# Fitting an antibody to a YHS domain-containing protein

The site on this YHS domain-containing protein from Actinomycetes posed a mixed chemical problem. Exposed leucines and phenylalanines lay beside a helix bearing several arginines, so an antibody had to cover a greasy surface while accommodating long, charged side chains next to it.

Target sequence: MAAPEFDGKCAFALSLGPASKAPAGKPEHALEIDGKTYYFSGAVPKFLFRLIPGSRERADRRWTAG

Starting antibody Fv: VH: QVQLVQSGAEVKKPGSSVKVSCKASGGTFGISPISWVRQAPGQGLEWMGWIFPSFGMTNYAQKFQGRVIITADESSNTAYMELNSLKSEDTAVYYCAKDRYLEYLIKRRRGEKVEEIWGQGTMVTVSS VL: DIVLTQTPLSLPVSLGDQASISCRSSQSLDDGDGYTYLHWYLQKPGQSPKLLIYKASNRASGVPDRFSGSGSGTDFTLKISRVEAEDLGVYFCSQNEFFYTTTFGAGTKLELK

Predicted starting complex, target first:
Amino acid sequence: MAAPEFDGKCAFALSLGPASKAPAGKPEHALEIDGKTYYFSGAVPKFLFRLIPGSRERADRRWTAG
Amino acid sequence: QVQLVQSGAEVKKPGSSVKVSCKASGGTFGISPISWVRQAPGQGLEWMGWIFPSFGMTNYAQKFQGRVIITADESSNTAYMELNSLKSEDTAVYYCAKDRYLEYLIKRRRGEKVEEIWGQGTMVTVSS
Amino acid sequence: DIVLTQTPLSLPVSLGDQASISCRSSQSLDDGDGYTYLHWYLQKPGQSPKLLIYKASNRASGVPDRFSGSGSGTDFTLKISRVEAEDLGVYFCSQNEFFYTTTFGAGTKLELK
């Protein structure tokens, strides 16, 4: 797998809050989309990330902001 | 039927802490976030924070950062809000709330109107 | 934080009147995804708040069609076509950027003249 987005922080947590509060994701909970790899802190955050519309866009926005 | 039942009223001294419970029954506990909102007598609503019970992620309002701790226990379907270093200004009714949006997404129920459930409120009085 | 400003703070009415309440946001509440994060609540005396309108214009479960919401961007309106006694109480607008943070307006008290 490629190196994870967001320095390996949980992508779902990043979609909901500031990057400074996002916990580390785990390689065993990974998702690949469009050649990018995302980590999650667990199976439920990974499931919710896929379920909730716009999660990736929100995570990108919050990561870019800081 | 989904209900949120909160612990009873409390009287506290300044400088102490309070921990209010919010027990969910009749529905899925860990899917949706649980929010905490307070209301001082005669005042408006003030959001304190939320928790996703299934994985413990929280977010707190800046005003309460450092004083509030929100936790959840999935085995008992109960969320808790602890507020530390109490002041007289913390006298308020404290509510928990959750919506059923994520539950409806999982069940793929299109056209369902959104429902939000609030607890009955817990009066916390802080006085000397 | 996003600040929500409600007007008026007090709205005296007679039963059967049309009522209109405004909520203005310090920032646009339209997400780039077409999602509007503005909601309306009613709190009757001695009760918990109850969701009336979500995403600016959608009535929550059990809310009569005399309630309608409109607006986008920064300006939002709640209307009651014919006020009934059960509609009296305090109305709050709120915003939540898709579970991120939540703020409330100061409230509008709908009361009899």

The structures were computed, and every effect on binding was a model's judgement of the predicted interface rather than a measurement. Numbering is sequential along each chain. Antibody residues are marked heavy or light, and all others belong to the target.

At the start, heavy CDR2 covered the region around Phe12 and Leu16, heavy CDR3 lay against Phe47, Leu51 and Ile52, and light CDR3 stretched from Leu16 to the arginines. Each variant was made from, and compared with, the best design so far, called the parent sequence.

## 1. Light Glu97Gln

Against the target, light Glu97Gln made for an essentially unchanged binder in the prediction. The glutamate had formed salt bridges with Arg61 and Arg62, whereas the neutral amide found no lasting partner. Those charge pairs apparently contributed little, as is common where water competes for them. The parent sequence was kept.

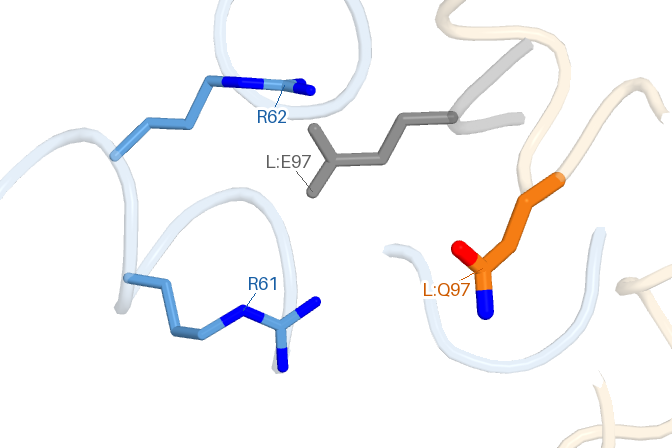
Light Glu97Gln, with the old side chain gray, the new one orange, and target Arg61 and Arg62 blue. These views use one predicted model apiece and draw its polar contacts as dashes; the text follows the consensus of the predictions, so the two can differ.

## 2. Heavy Phe55Leu and light Glu97Gln

Relative to the parent sequence, heavy Phe55Leu with light Glu97Gln was predicted to bind better. The antibody shifted, and heavy Leu55 kept Phe12 and gained Ala13 while giving up Val44, Pro45 and Leu48. Light Gln97 made a backbone hydrogen bond to Arg62, and heavy Met57 left Leu16 for Gly17, Lys21 and Ala22.

Since the glutamine alone had been neutral, the leucine probably drove the gain, perhaps in cooperation with it. Both mutations were carried forward.

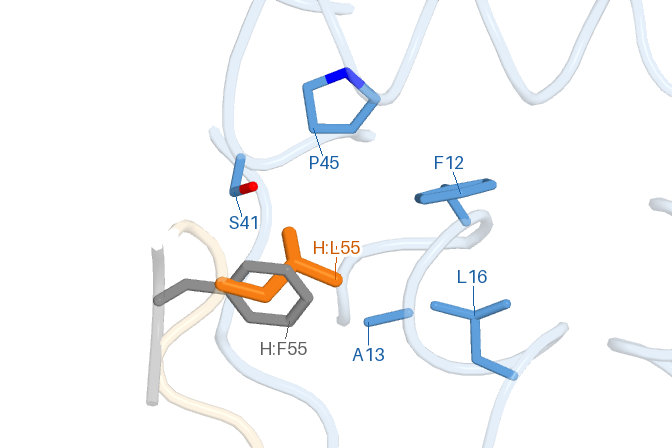
Heavy Phe55Leu near target Phe12, Ala13 and Pro45, with the old binder laid onto the new pose.

## 3. Light Phe98Asn

When introduced into this binder, light Phe98Asn severely impaired predicted binding. The ring had rested against Leu16, Ile52 and Arg58, but asparagine only grazed Leu16, Gly17 and Pro18. The antibody moved, and heavy Trp50 lost Leu16, suggesting that the ring had braced this particular arrangement. The mutation was dropped.

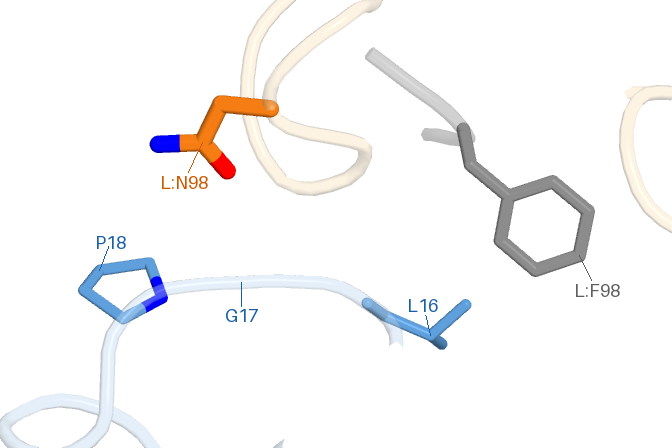
Light Phe98Asn near target Leu16, Gly17 and Pro18, with the old binder laid onto the new pose.

## 4. Heavy Leu55Asp, Lys107Arg and Arg109Lys, with light Asp33Asn

Together, these mutations made for a far worse predicted binder, and were discarded. The complex could not be modelled reliably, so only the old contacts offered clues. Heavy Leu55 had touched Phe12 and Ala13, poor company for a carboxylate, and light Asp33 had formed a salt bridge with Arg58. Either change could have hurt. Heavy Lys107 and Arg109 had made no persistent target contact.

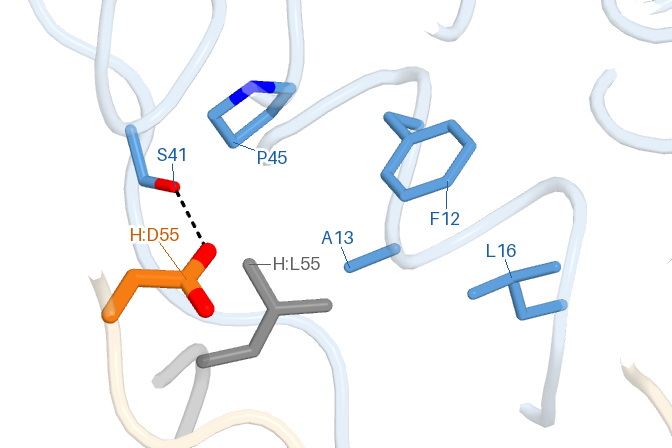
Heavy Leu55Asp with target Phe12, Ala13, Leu16, Ser41 and Pro45.

## 5. Light Phe98Ser

Relative to the parent sequence, light Phe98Ser was expected to bind far worse. Serine merely brushed Leu16 and Arg62, abandoning the ring's contacts with Ile52 and Arg58. As with asparagine, a small polar group seemed unable to replace the ring while the rest of the sequence stayed the same. The parent sequence stood.

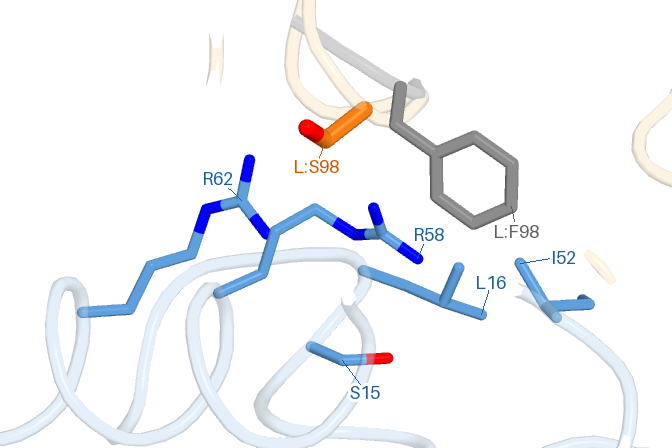
Light Phe98Ser with target Leu16, Ile52, Arg58 and Arg62.

## 6. Heavy Trp50Met and light Asp33Tyr

Introducing heavy Trp50Met and light Asp33Tyr impaired modelled binding. The tryptophan had covered Leu16 and Gly17, which methionine failed to hold. The tyrosine lay against Glu57 and Arg61, giving up the aspartate's contact with Pro53 and salt bridge with Arg58. The costs of lost packing and lost charge could not be separated, and neither mutation was kept.

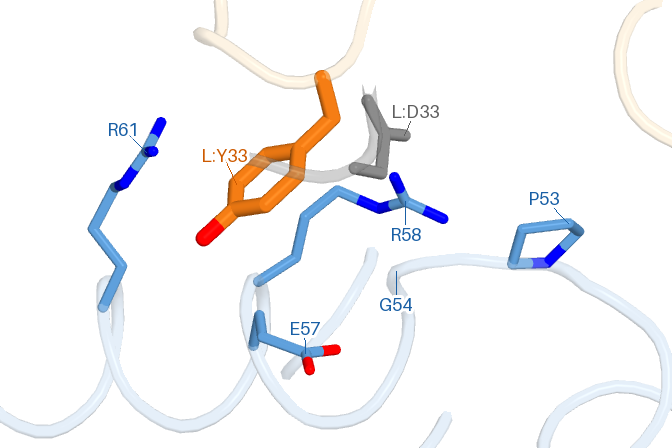
Light Asp33Tyr with target Pro53, Glu57, Arg58 and Arg61.

## 7. Light Phe99Tyr

Against the target, light Phe99Tyr made for a better predicted binder. Either ring sat against Leu16, so the local contact did not explain the gain. Elsewhere, heavy Arg110 reached Leu51 and light Tyr37 hydrogen-bonded to Arg58, suggesting that the added hydroxyl acted indirectly, through neighbouring loops. This became the parent sequence.

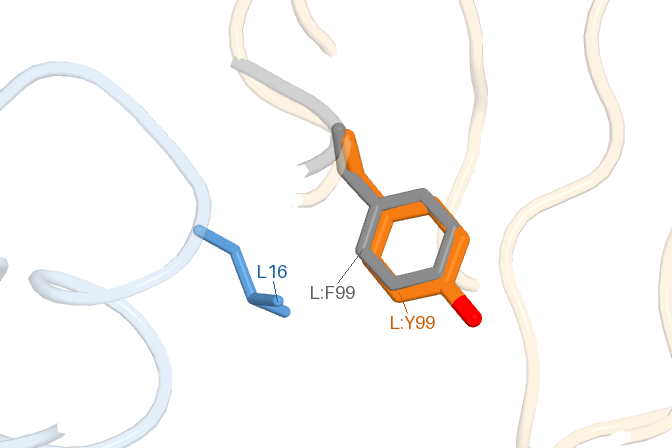
Light Phe99Tyr beside target Leu16.

## 8. Heavy Leu55Trp and Leu102Ile, with light Asp31Ile and Phe98Asp

Relative to the parent sequence, this combination was predicted to bind better. In a shifted pose, heavy Trp55 spanned Phe12, Ala13, Val44 and Pro45 and hydrogen-bonded to Ser41, a natural setting for a broad ring with a polar NH. Heavy Ile102 settled against Leu48 and Ile52, which the leucine had only skimmed. Heavy Ile31 also gained Phe47 and Leu48.

Light Ile31 exchanged the aspartate's polar bonds to Arg61 for packing against Arg58 and Arg62, whose side chains have long hydrocarbon stems. Light Asp98 lay against Pro18. Losing that phenylalanine may have been tolerable now because the heavy chain covered the hydrophobic patch more fully, though no mutation could be credited alone. All four were carried forward.

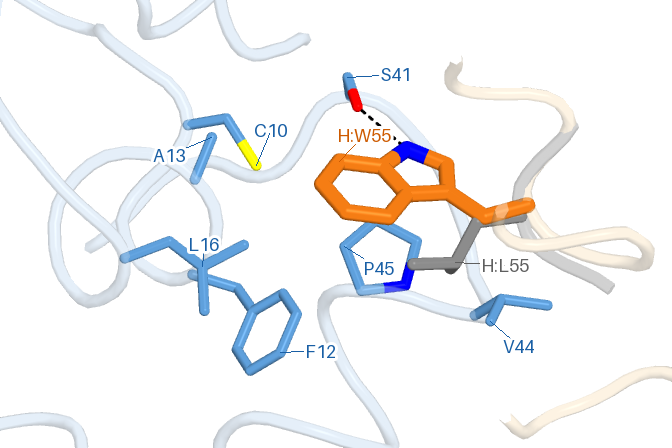
Heavy Leu55Trp among target Phe12, Ala13, Ser41, Val44 and Pro45, with the old binder laid onto the new pose.

## 9. Heavy Leu105Asp

When introduced into this binder, heavy Leu105Asp impaired predicted binding. Aspartate kept Pro53 and gained a salt bridge with Arg58, but surrendered Leu51 and Ile52. Nearby, heavy Ile102 lost Leu48 and heavy Ile106 lost Phe47. The new charge pair apparently could not repay the lost hydrophobic burial, and the leucine stayed.

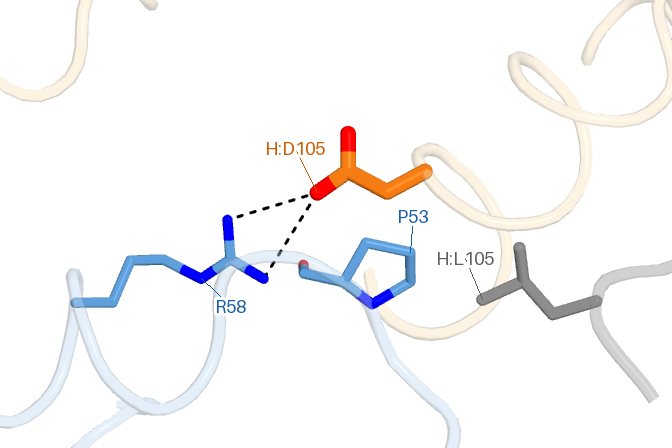
Heavy Leu105Asp near target Pro53 and Arg58, with the old binder laid onto the new pose.

## 10. Light Tyr37Ser

Light Tyr37Ser made for a worse binder in the prediction. The tyrosine had only lightly touched Arg58, and serine made no stable contact. Yet the effects spread: despite some new contacts elsewhere, heavy Phe52 lost Leu16 and heavy Trp55 lost Val44. The ring may have helped position the surrounding loops, and it was retained.

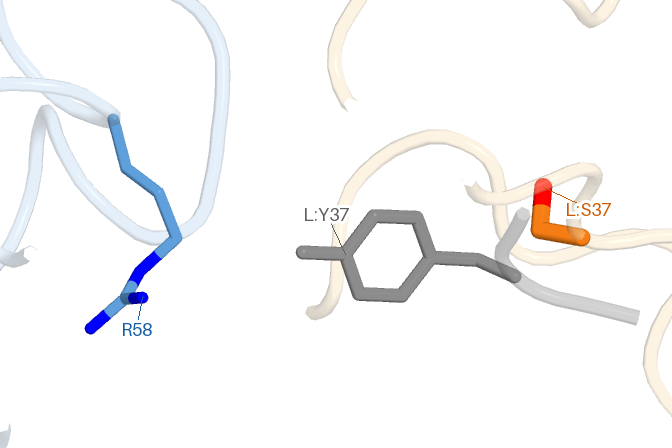
Light Tyr37Ser with target Arg58.

## 11. Heavy Trp55Phe and light Gly32Ser

Relative to the parent sequence, heavy Trp55Phe with light Gly32Ser was computed to bind far worse. Phenylalanine kept Phe12, Ala13 and Pro45 and added Cys10 and Leu16, but lost Val44 and the hydrogen bond to Ser41. Light Ser32 lost the glycine's backbone hydrogen bond to Arg61, perhaps because serine permits fewer backbone conformations. Either loss could have mattered, and both mutations were dropped.

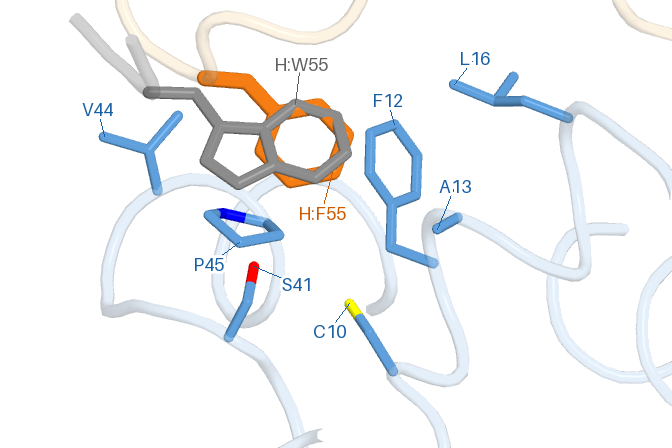
Heavy Trp55Phe among target Cys10, Phe12, Leu16, Ser41 and Val44.

## 12. Heavy Ile31Leu and Phe52Ile, with light Ile31Leu and Tyr100Arg

Introduced together, these mutations greatly impaired modelled binding. The pose changed, leaving heavy Leu31 with only Val44 and heavy Ile52 with only Leu16, while light Leu31 moved to Arg61. Light Tyr100 had hydrogen-bonded to the Ala13 backbone and lain along Leu16, Gly17 and Lys21. Arginine held none of these, possibly disfavoured by the lysine's like charge. With losses on both chains, no single cause could be assigned, and the variant was set aside.

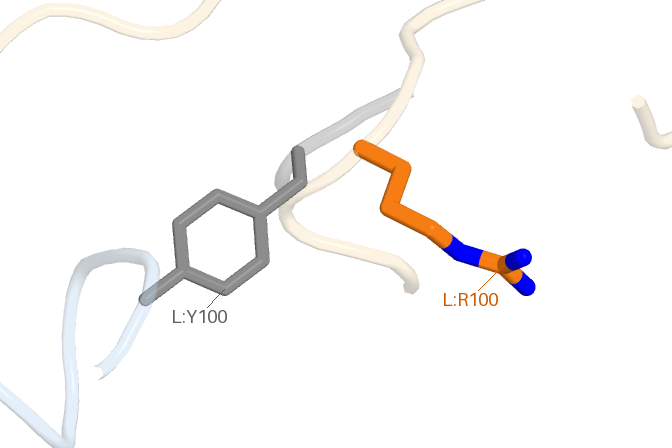
Light Tyr100Arg, with the old binder laid onto the new pose and no target residue close enough to draw.

## 13. Heavy Tyr101Phe and Leu105Phe, with light Asp33Leu and Asp98Gly

Against the target, this set made for a much worse predicted binder. Heavy Phe105 preserved the leucine's contacts, and heavy Phe101 lost only marginal ones. Light Leu33, however, moved from Arg58 to Glu57, and light Gly98 left Pro18. The backbone hydrogen bonds from light Gly32 to Arg61 and light Tyr99 to Leu16 also disappeared. That pointed tentatively to disturbed light-chain loops. None of the mutations was kept.

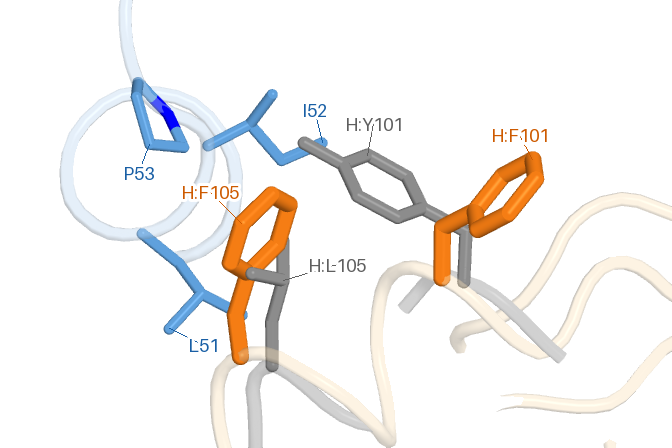
Heavy Leu105Phe and heavy Tyr101Phe with target Leu51, Ile52 and Pro53.

## 14. Heavy Ile31Val and Ile102Val

Relative to the parent sequence, heavy Ile31Val with heavy Ile102Val was predicted to bind about the same. Heavy Val31 lost Phe47 and only skimmed Val44 and Leu48, while heavy Val102 kept Leu48 but lost Ile52. These positions seemed to tolerate shortening by a carbon when the side chains stayed branched and nonpolar. The isoleucines remained.

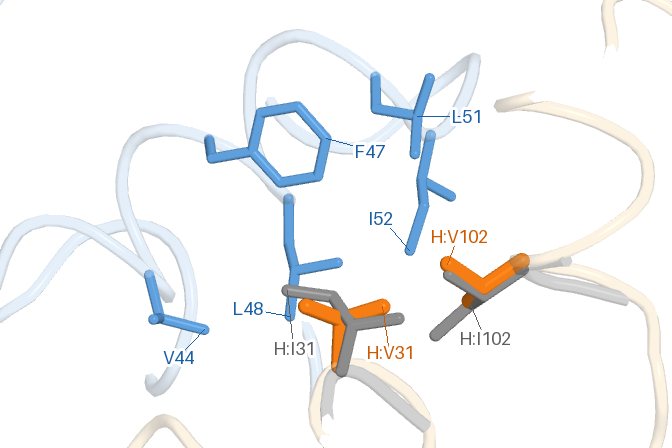
Heavy Ile102Val and heavy Ile31Val with target Val44, Phe47, Leu48 and Ile52.

## 15. Light Tyr100Glu

When introduced into this binder, light Tyr100Glu sharply impaired predicted binding. Glutamate touched Pro18 and formed a salt bridge with Lys21, but lost Leu16, Gly17 and the hydrogen bond to the Ala13 backbone. Complementary charge seemed a poor substitute for a flat ring tipped with a hydrogen-bond donor. The tyrosine was kept.

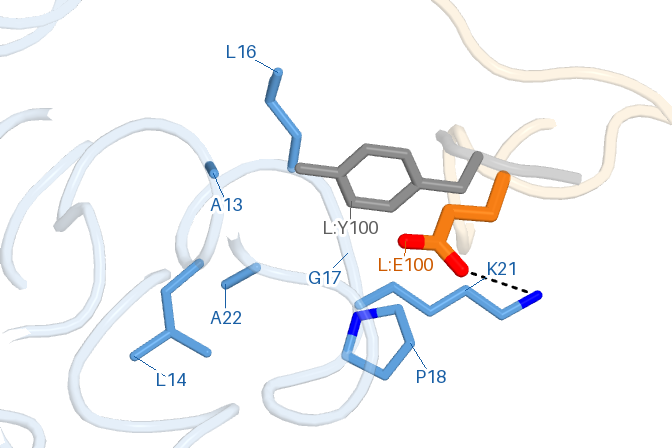
Light Tyr100Glu with target Ala13, Leu16, Gly17, Pro18 and Lys21.

## 16. Heavy Ile31Phe and Pro33Ala, with light Asp98Gln and Tyr99Phe

These mutations made for a far worse binder in the prediction. The antibody shifted, heavy Phe31 traded Phe47 for Phe12, and heavy Phe52 lost Phe12 and Leu48, perhaps crowded out by the new ring. Heavy position 33 had no settled contact before or after. Light Gln98 left Pro18 to hydrogen-bond with Arg58, while light Phe99, which undid an earlier gain, still touched Leu16 but lost the backbone hydrogen bond to it. The individual effects were unresolved, and the parent sequence stood.

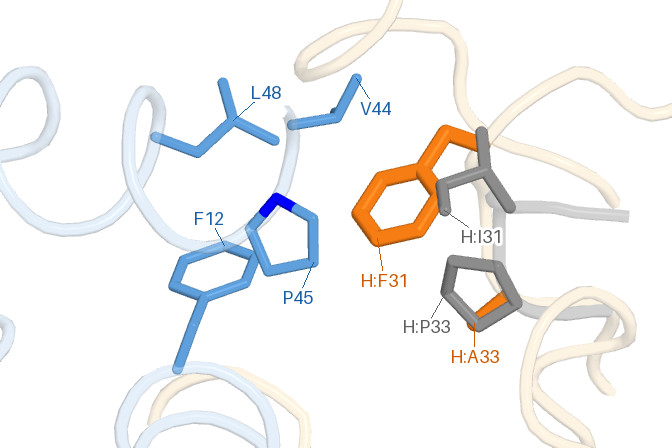
Heavy Ile31Phe and heavy Pro33Ala with target Phe12, Val44, Pro45 and Leu48, the old binder laid onto the new pose.

## What the predictions favored

Variant 8 was the best design, predicted to bind far better than the start. It differed by heavy Phe55Trp and Leu102Ile, and by light Asp31Ile, Glu97Gln, Phe98Asp and Phe99Tyr.

Final sequence: VH: QVQLVQSGAEVKKPGSSVKVSCKASGGTFGISPISWVRQAPGQGLEWMGWIFPSWGMTNYAQKFQGRVIITADESSNTAYMELNSLKSEDTAVYYCAKDRYIEYLIKRRRGEKVEEIWGQGTMVTVSS VL: DIVLTQTPLSLPVSLGDQASISCRSSQSLDIGDGYTYLHWYLQKPGQSPKLLIYKASNRASGVPDRFSGSGSGTDFTLKISRVEAEDLGVYFCSQNQDYYTTTFGAGTKLELK

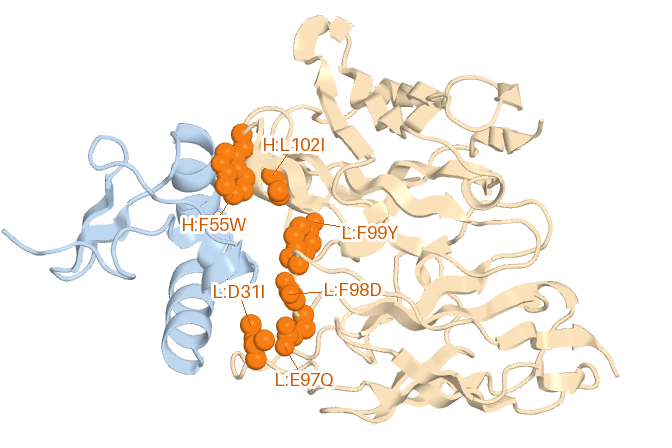
The final complex, with the target pale blue, the binder pale orange, and side chains that differ from the start as orange spheres.

The predictions favored broad nonpolar coverage by the heavy chain. Aromatic heavy Phe52 and Trp55 covered Phe12, with the tryptophan also bonding to Ser41. Aliphatic side chains at heavy 31, 102, 105 and 106 covered the stretch from Val44 to Pro53, and valine sufficed at the first two.

On the light chain, they favored tyrosines at 99 and 100 around Leu16, and a tyrosine at 37 despite its slight contact. The best design met the arginines through packing by light Ile31 and Asp33 and backbone hydrogen bonds from light Gly32 and Gln97.

The clearest thing to avoid was trading packing for a salt bridge, as at heavy 105 and light 100. Light 98 depended on context: replacing its ring alone with a small polar residue was strongly disfavored, and aspartate was accommodated alongside mutations that extended the hydrophobic contact elsewhere.